An antibody Fv against a bacterial DNA alkylation repair protein

A tyrosine on a helix marked this site on a bacterial DNA alkylation repair protein, sharing the surface with aliphatic side chains, a histidine and several lysines and arginines. Every structure and binding effect described here was computed rather than measured.

Target: MTLDDVLAQLEKAGSAQTRKTYGRHGITSPMFGVSYAVLGKLVKTIKVDQALAEALWATGNHDARILATPVP

Starting Fv: VH: QVQLQQSGAELSKPGASVKMSCKASGYDFIYNFMHWIKQRPGQGLEWIGYIIPLEGLIEYNQNFKDKATLTADKSSSTAYMELSSLTSEDSAVYYCARDDDVLDYWGQGTTLTVSS VL: DIQLTQSPSSLAVSAGDNVTMSCKSSQSLYDSEDNINYLAWYQQKPGQSPKLLIYWASNRYSGVPDRFTGSGSGTDFTLTISRVQVEDLAIYYCHQGADYSTFGGGTKLEIK

Predicted complex (target, then binder):
Amino acid sequence: MTLDDVLAQLEKAGSAQTRKTYGRHGITSPMFGVSYAVLGKLVKTIKVDQALAEALWATGNHDARILATPVP
Amino acid sequence: QVQLQQSGAELSKPGASVKMSCKASGYDFIYNFMHWIKQRPGQGLEWIGYIIPLEGLIEYNQNFKDKATLTADKSSSTAYMELSSLTSEDSAVYYCARDDDVLDYWGQGTTLTVSS
Amino acid sequence: DIQLTQSPSSLAVSAGDNVTMSCKSSQSLYDSEDNINYLAWYQQKPGQSPKLLIYWASNRYSGVPDRFTGSGSGTDFTLTISRVQVEDLAIYYCHQGADYSTFGGGTKLEIK
Repeated sequence: MTLDDVLAQLEKAGSAQTRKTYGRHGITSPMFGVSYAVLGKLVKTIKVDQALAEALWATGNHDARILATPVP
Repeated sequence: QVQLQQSGAELSKPGASVKMSCKASGYDFIYNFMHWIKQRPGQGLEWIGYIIPLEGLIEYNQNFKDKATLTADKSSSTAYMELSSLTSEDSAVYYCARDDDVLDYWGQGTTLTVSS
Repeated sequence: DIQLTQSPSSLAVSAGDNVTMSCKSSQSLYDSEDNINYLAWYQQKPGQSPKLLIYWASNRYSGVPDRFTGSGSGTDFTLTISRVQVEDLAIYYCHQGADYSTFGGGTKLEIK
């Protein structure tokens, strides 16, 4: 799955409610506003490899960086 | 199977502190908010706050900012809540609940009794 | 702060009756960009933890019988239980997730 394909999925999954919640925590990074629940499901379906993780991180986008974060 | 297993009942004295736990299993603990909710005997549900385990971000109900401290241990998939300066008003059942965009799974509750 | 007011505070009905209970919000729970009302209903049977019944005002959670119906938008929401059964004895809470988190005071349903 390409970087552009992943970013398109993140954009579709964003919500105003989630952006509001993150804003209360002072998160000023660019974001689509994807909830952690949705991000957790996307991590399982997208299967982010090392190259894709680096590309996602380089975007500076908050949602993309959560996907790029290695977790056990 | 998603499960939230809370620590056992507590009996405490006024002025003490107590720390209770909520161990999660059956899902990726770090990708969901964990909420805490208070219910006094015969009373309704009162939201305490949540923690985002992945980032360690916490939001409190204003009424609990000086009462509750929320933490999480990612390696053990366990959320904690510490209550300080206990009074009889803190006697309640305390629930943890997973936020999967809604509070879909709840722990069994931890009963705290604060007696003089 | 968003306040949720539930009414009635309690009611008693016979098995087989239809029941309606209200949740009113001090502020709109509808987000026009998301097209979602951030209102949920929970059932708490005696001695048990709350269980999710309805989310986003009208969506039944998995495994919830179709006799439970959520409706409403904005500030006024309704839970309807058709053909009430003995096992529906519980306290019903509404919950908002639009701004922080708030529970209503609950409606106690008793079966005569």

Binder residues carry the prefix H: (heavy) or L: (light), target residues carry none, and numbering is sequential along each chain.

Initially, H:Phe33, H:Ile52, H:Leu54 and H:Glu55 surrounded that tyrosine, Tyr36, while acidic side chains paired with Arg19, Lys20, Arg24, Lys41 and Lys44. Each round modified the baseline, the best design up to that point.

In round 1, the H:Ile30Pro, H:Tyr31Gly variant was predicted to bind far worse. Glycine kept the backbone hydrogen bond to Ala37 but had no side chain to cover Gly40, Val43 and Val71. Proline also lost hold of Val71, and both substitutions may have disturbed the loop's shape.

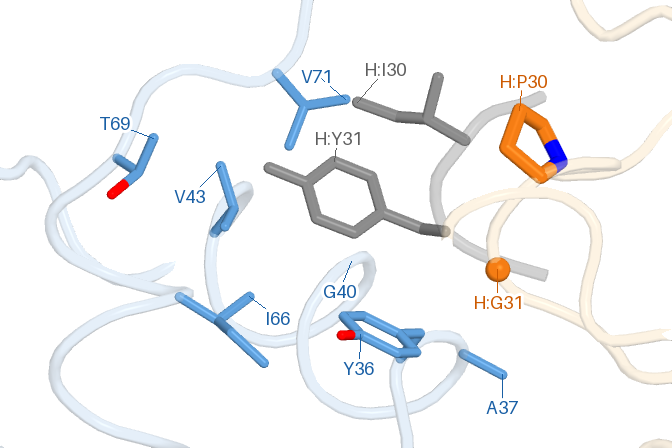
H:Tyr31Gly and H:Ile30Pro near Ala37, Val43 and Val71, with old side chains gray, new ones orange and target residues blue. In every panel, a dashed line is a polar contact in that particular model; only those that persist from model to model count as bonds in the text.

In round 2, H:Ile58His with L:Tyr100Gln appeared to leave predicted binding about the same, and neither was kept. Position H:58 only grazed His25 either way. Glutamine gave up most of the tyrosine's contact with Arg24, but H:Glu59 settled against that arginine, perhaps compensating.

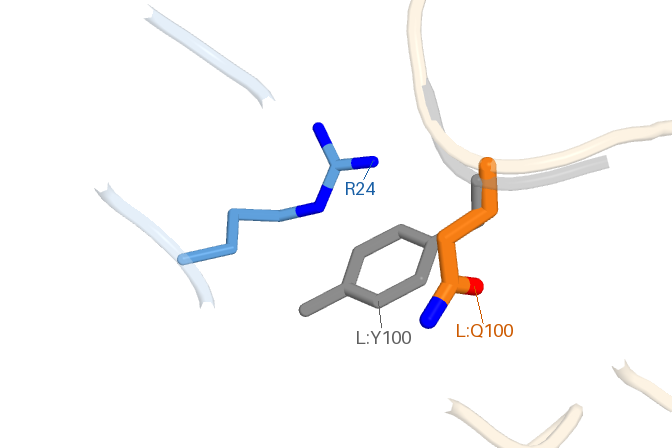
L:Tyr100Gln beside Arg24.

Round 3 introduced H:Tyr31Leu, H:Asp99Tyr and H:Asp101Asn; relative to the baseline, computed binding deteriorated sharply. The original residues had covered Gly40, Val43 and Val71, brushed Ala37, and hydrogen-bonded to Ser35, respectively. The variant could not be placed reliably on the target, leaving its contacts unknown.

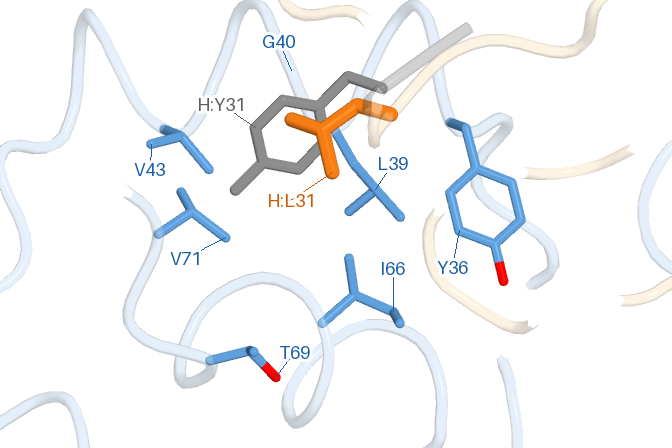
H:Tyr31Leu, overlaid on the baseline pose, near Gly40, Val43 and Val71.

With H:Tyr31Thr, H:Tyr50Leu and L:Gly97Glu in place, the round 4 binder was predicted to fall far below the baseline. No dependable complex emerged. Two rings had gone, one from Val43 and its neighbours and one from His25, and glutamate may have crowded the spot where the glycine backbone bonded to Gln17.

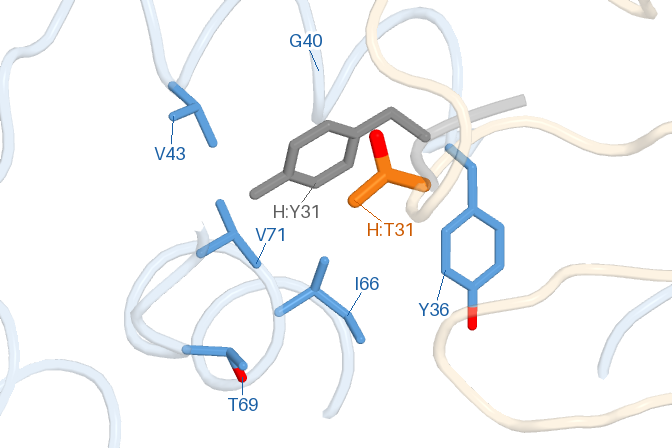
H:Tyr31Thr, overlaid on the baseline pose, near Gly40, Val43 and Val71.

In round 5, there was reason to expect that H:Tyr31Arg with L:Tyr100Phe made binding much weaker. The binding geometry was uncertain. Since L:100 had tolerated glutamine, the likelier cause was arginine, which brought a charge to the nonpolar patch around Val43 and Val71.

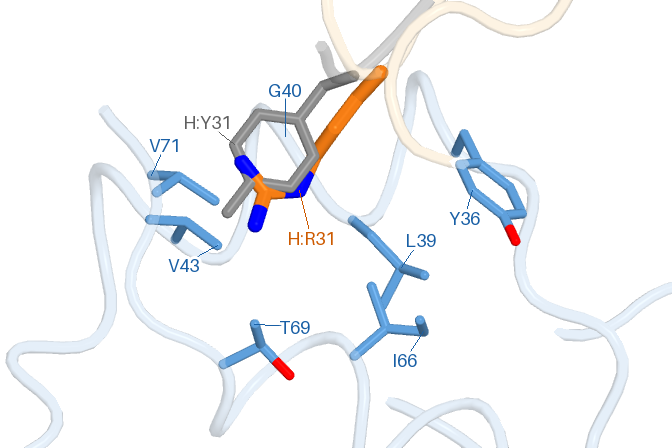
H:Tyr31Arg near Leu39, Val43 and Val71.

For the H:Leu54Phe, H:Asp101Phe, L:Tyr38Gln variant of round 6, modelled binding was far worse. The replaced residues had touched Tyr36 and Ile66, Ser35, and Gln17, respectively. Phenylalanine could not reproduce the aspartate's hydrogen bond, but without a trustworthy structure the three effects remained entangled.

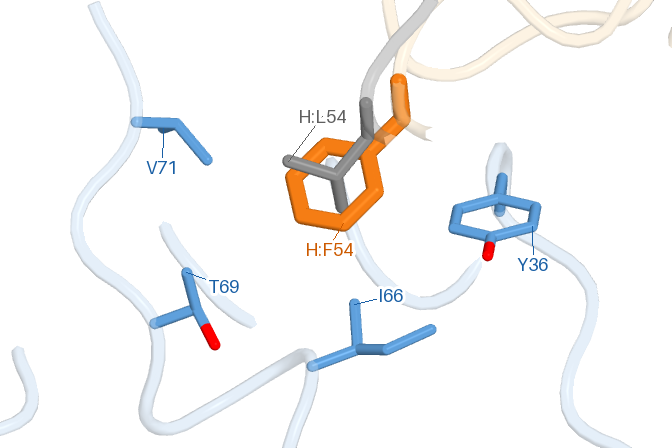
H:Leu54Phe near Tyr36, Ile66, Thr69 and Val71.

In round 7, H:Leu57Ile with H:Asp101Gln appeared to impair predicted binding severely, and no clear binding mode was found. Isoleucine branches closer to the backbone than the leucine that had rested on His25, while glutamine is longer than the aspartate at Ser35 and uncharged. Either change might have spoiled a close fit.

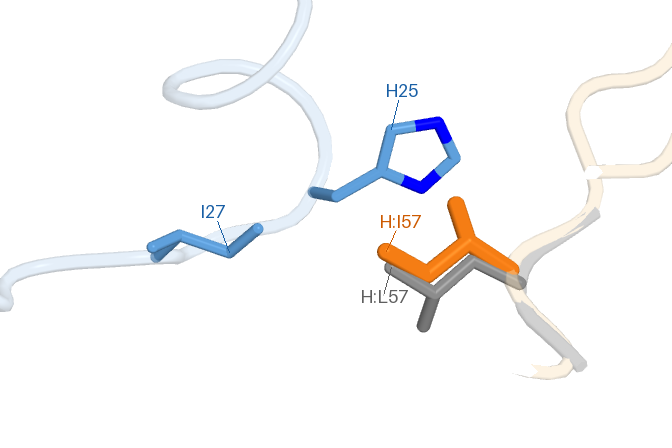
H:Leu57Ile, overlaid on the baseline pose, beside His25 and Ile27.

Round 8 introduced H:Asp28Ser and H:Ile30Leu; computed binding improved, and the variant became the baseline. A hydrogen bond replaced the salt bridge to Lys44, leucine maintained the contact with Val71, and H:Tyr31 now reached Leu39. The loop may have seated more snugly, although neither substitution was tested alone.

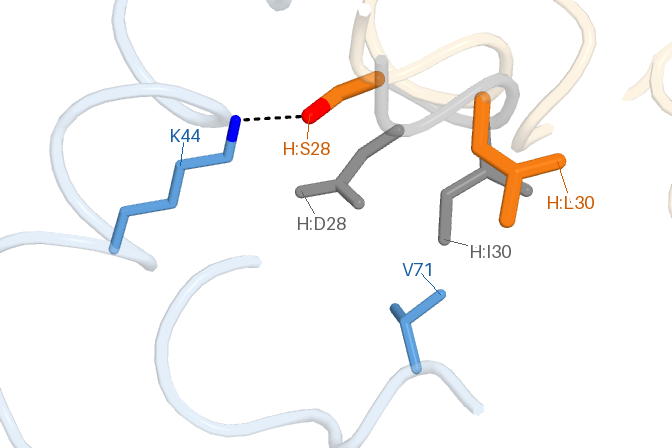
H:Asp28Ser and H:Ile30Leu beside Lys44 and Val71.

With H:Phe33Tyr and H:Leu54Phe in place, the round 9 binder was predicted to outbind the baseline, and both were carried forward. The new tyrosine stayed on Tyr36 but no longer lay against Thr21. Where leucine had met Tyr36 and Val71, phenylalanine also covered Ile66 and Thr69, plausibly burying more nonpolar surface. This suggested that its companions had caused the loss in round 6.

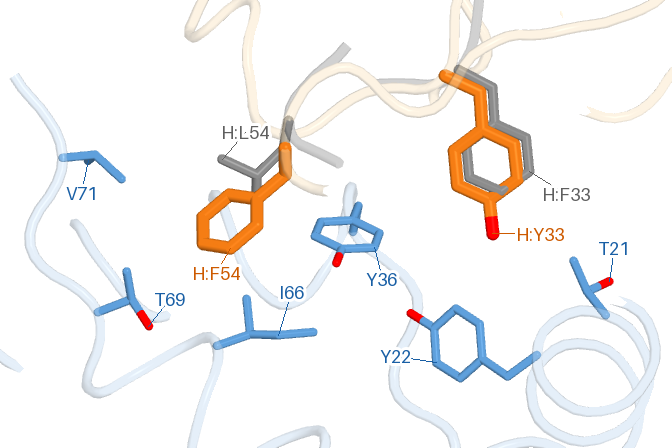
H:Leu54Phe and H:Phe33Tyr among Thr21, Tyr36, Ile66 and Thr69.

In round 10, H:Phe54Lys, H:Ile58Val and L:Tyr38Gly were expected to make binding much weaker. The variant found no reliable placement. Lysine probably suited the largely hydrophobic patch at Tyr36 and Ile66 poorly, and glycine removed the ring that had leaned on Gln17. H:Ile58 had offered little contact to lose.

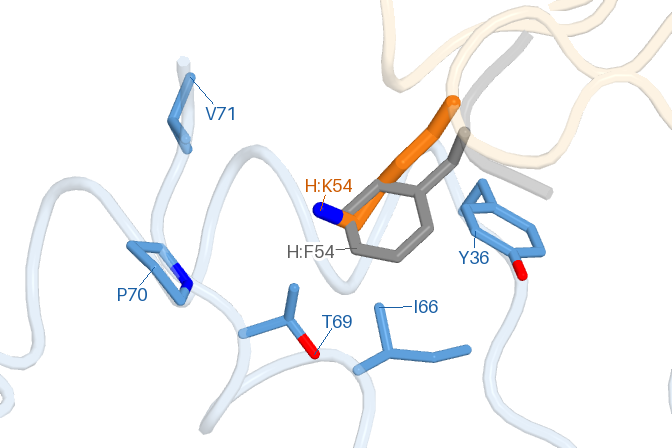
H:Phe54Lys near Tyr36, Ile66, Thr69 and Val71.

For the H:Glu59Tyr, H:Asp101Val variant of round 11, predicted binding was worse. Tyrosine surrendered the salt bridge to Arg24 for a glancing contact with His25, and valine lost the hydrogen bond to Ser35. Removing two negative charges probably also made the binder a poorer match for this basic site.

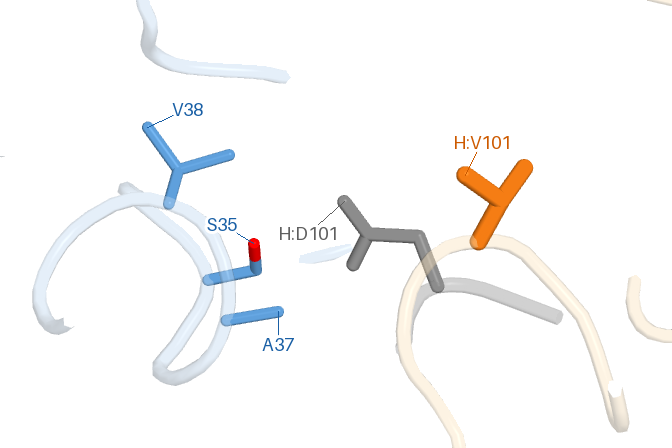
H:Asp101Val near Ser35, Ala37 and Val38.

In round 12, H:Leu30Ile, H:Ile52Leu and H:Phe54Tyr appeared to have little effect on modelled binding, and the baseline stood. The two aliphatic exchanges preserved their contacts with Val71 and Tyr36. Tyrosine held Tyr36 and Ile66 but not Thr69 or Val71, suggesting that a ring over the first pair could suffice.

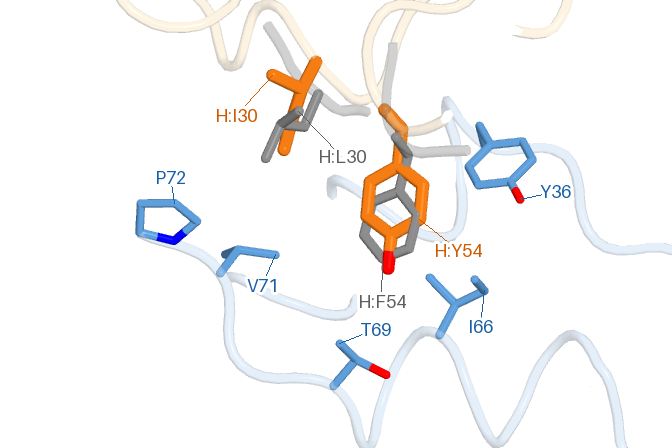
H:Phe54Tyr and H:Leu30Ile near Tyr36, Ile66 and Val71.

Round 13 introduced H:Leu30Ile, H:Tyr50Asn and H:Leu57Phe; predicted binding improved, and all three entered the baseline. Isoleucine still rested on Val71. Asparagine abandoned the tyrosine's packing and hydrogen bond with His25, but H:Tyr33 now bonded to that histidine, and H:Phe57 spanned both His25 and Ile27. This rearrangement may have outweighed the loss of hydrogen bonds from H:Glu55 to Tyr36 and His62.

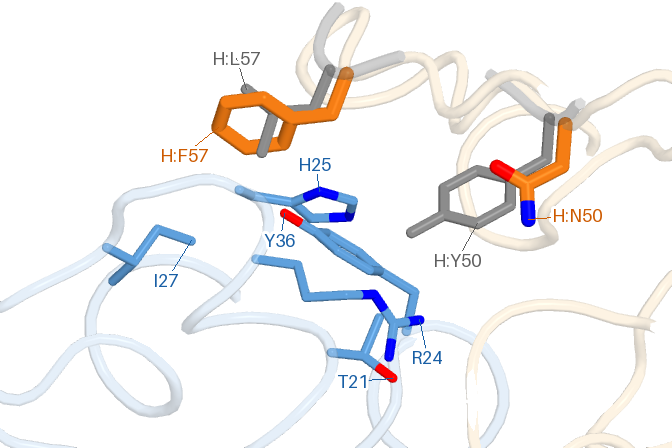
H:Leu57Phe and H:Tyr50Asn near His25, Ile27 and Tyr36.

With H:Ser28Glu and H:Tyr31Asp in place, the round 14 binder was predicted to underperform the baseline by a wide margin. Serine had by then only skimmed Lys44, and glutamate formed no lasting contact. Aspartate kept the backbone bond to Ala37 but lay against Tyr36 and Ala37 instead of Gly40 and Val43, while H:Ile30 and H:Tyr33 lost contacts. A new salt bridge from L:Asp31 to Arg19 apparently could not compensate.

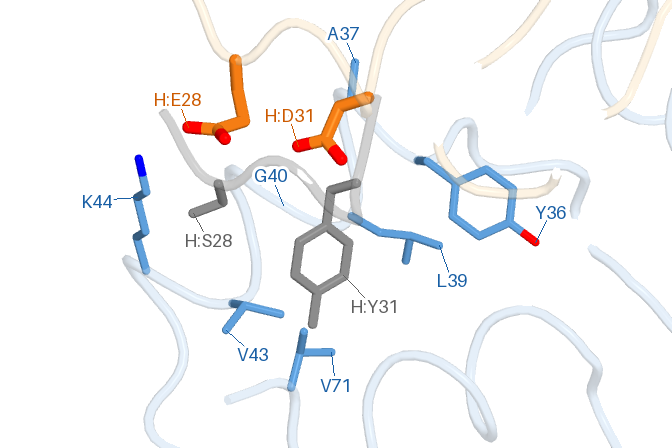
H:Tyr31Asp and H:Ser28Glu near Tyr36, Ala37, Val43 and Lys44.

In round 15, there was reason to expect that H:Phe54Ala with H:Asp101Val made binding much weaker. Alanine fell short of Tyr36, Ile66 and Thr69, and valine again left Ser35 without its partner. The drop exceeded that of round 11, which shared the valine, hinting that the missing ring mattered.

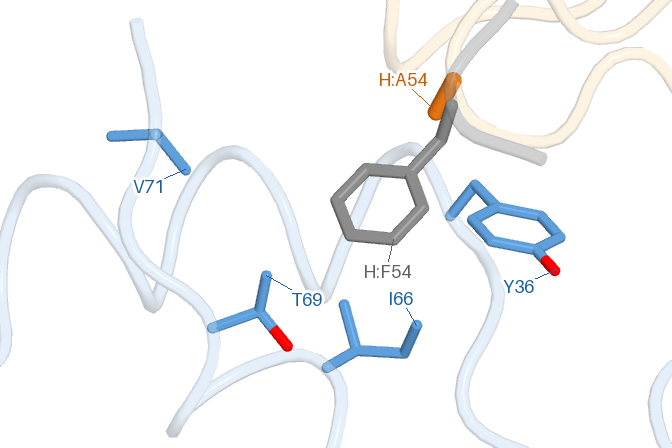
H:Phe54Ala near Tyr36, Ile66 and Thr69.

The best design overall came from round 13 and was predicted to bind far better than the start, with a confidently modelled interface. It carried H:Asp28Ser, H:Phe33Tyr, H:Tyr50Asn, H:Leu54Phe and H:Leu57Phe, with H:30 restored to isoleucine.

Final Fv: VH: QVQLQQSGAELSKPGASVKMSCKASGYSFIYNYMHWIKQRPGQGLEWIGNIIPFEGFIEYNQNFKDKATLTADKSSSTAYMELSSLTSEDSAVYYCARDDDVLDYWGQGTTLTVSS VL: DIQLTQSPSSLAVSAGDNVTMSCKSSQSLYDSEDNINYLAWYQQKPGQSPKLLIYWASNRYSGVPDRFTGSGSGTDFTLTISRVQVEDLAIYYCHQGADYSTFGGGTKLEIK

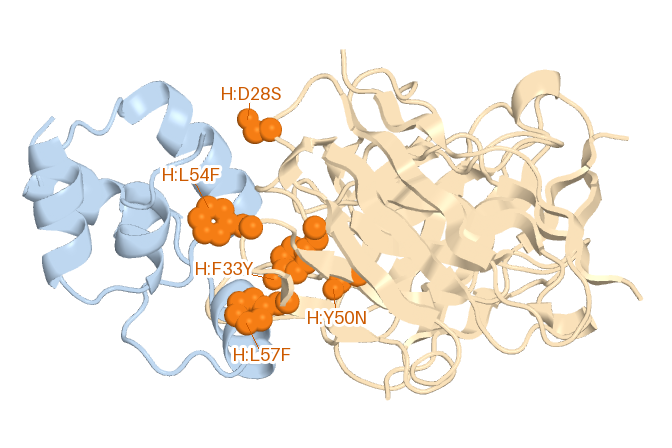
The final complex, with the target pale blue, the binder pale orange and side chains that differ from the start as orange spheres.

The predictions favoured aromatic contacts supported by acidic ones: tyrosine at H:31 over Gly40 and Val43, phenylalanine or tyrosine at H:54 against Tyr36 and Ile66, and H:Tyr33 with H:Phe57 around His25, accompanied by asparagine at H:50. Leucine or isoleucine served at H:30 and H:52. The best design retained H:Asp101 for Ser35, L:Tyr38 and L:Gly97 for Gln17, and carboxylates at H:59, H:100, L:33 and L:99 for the basic residues. Although always tested alongside other changes, replacing H:Tyr31, H:Asp101 or L:Tyr38, or putting a small or charged residue at H:54, consistently accompanied weaker predicted binding, making these the substitutions to avoid.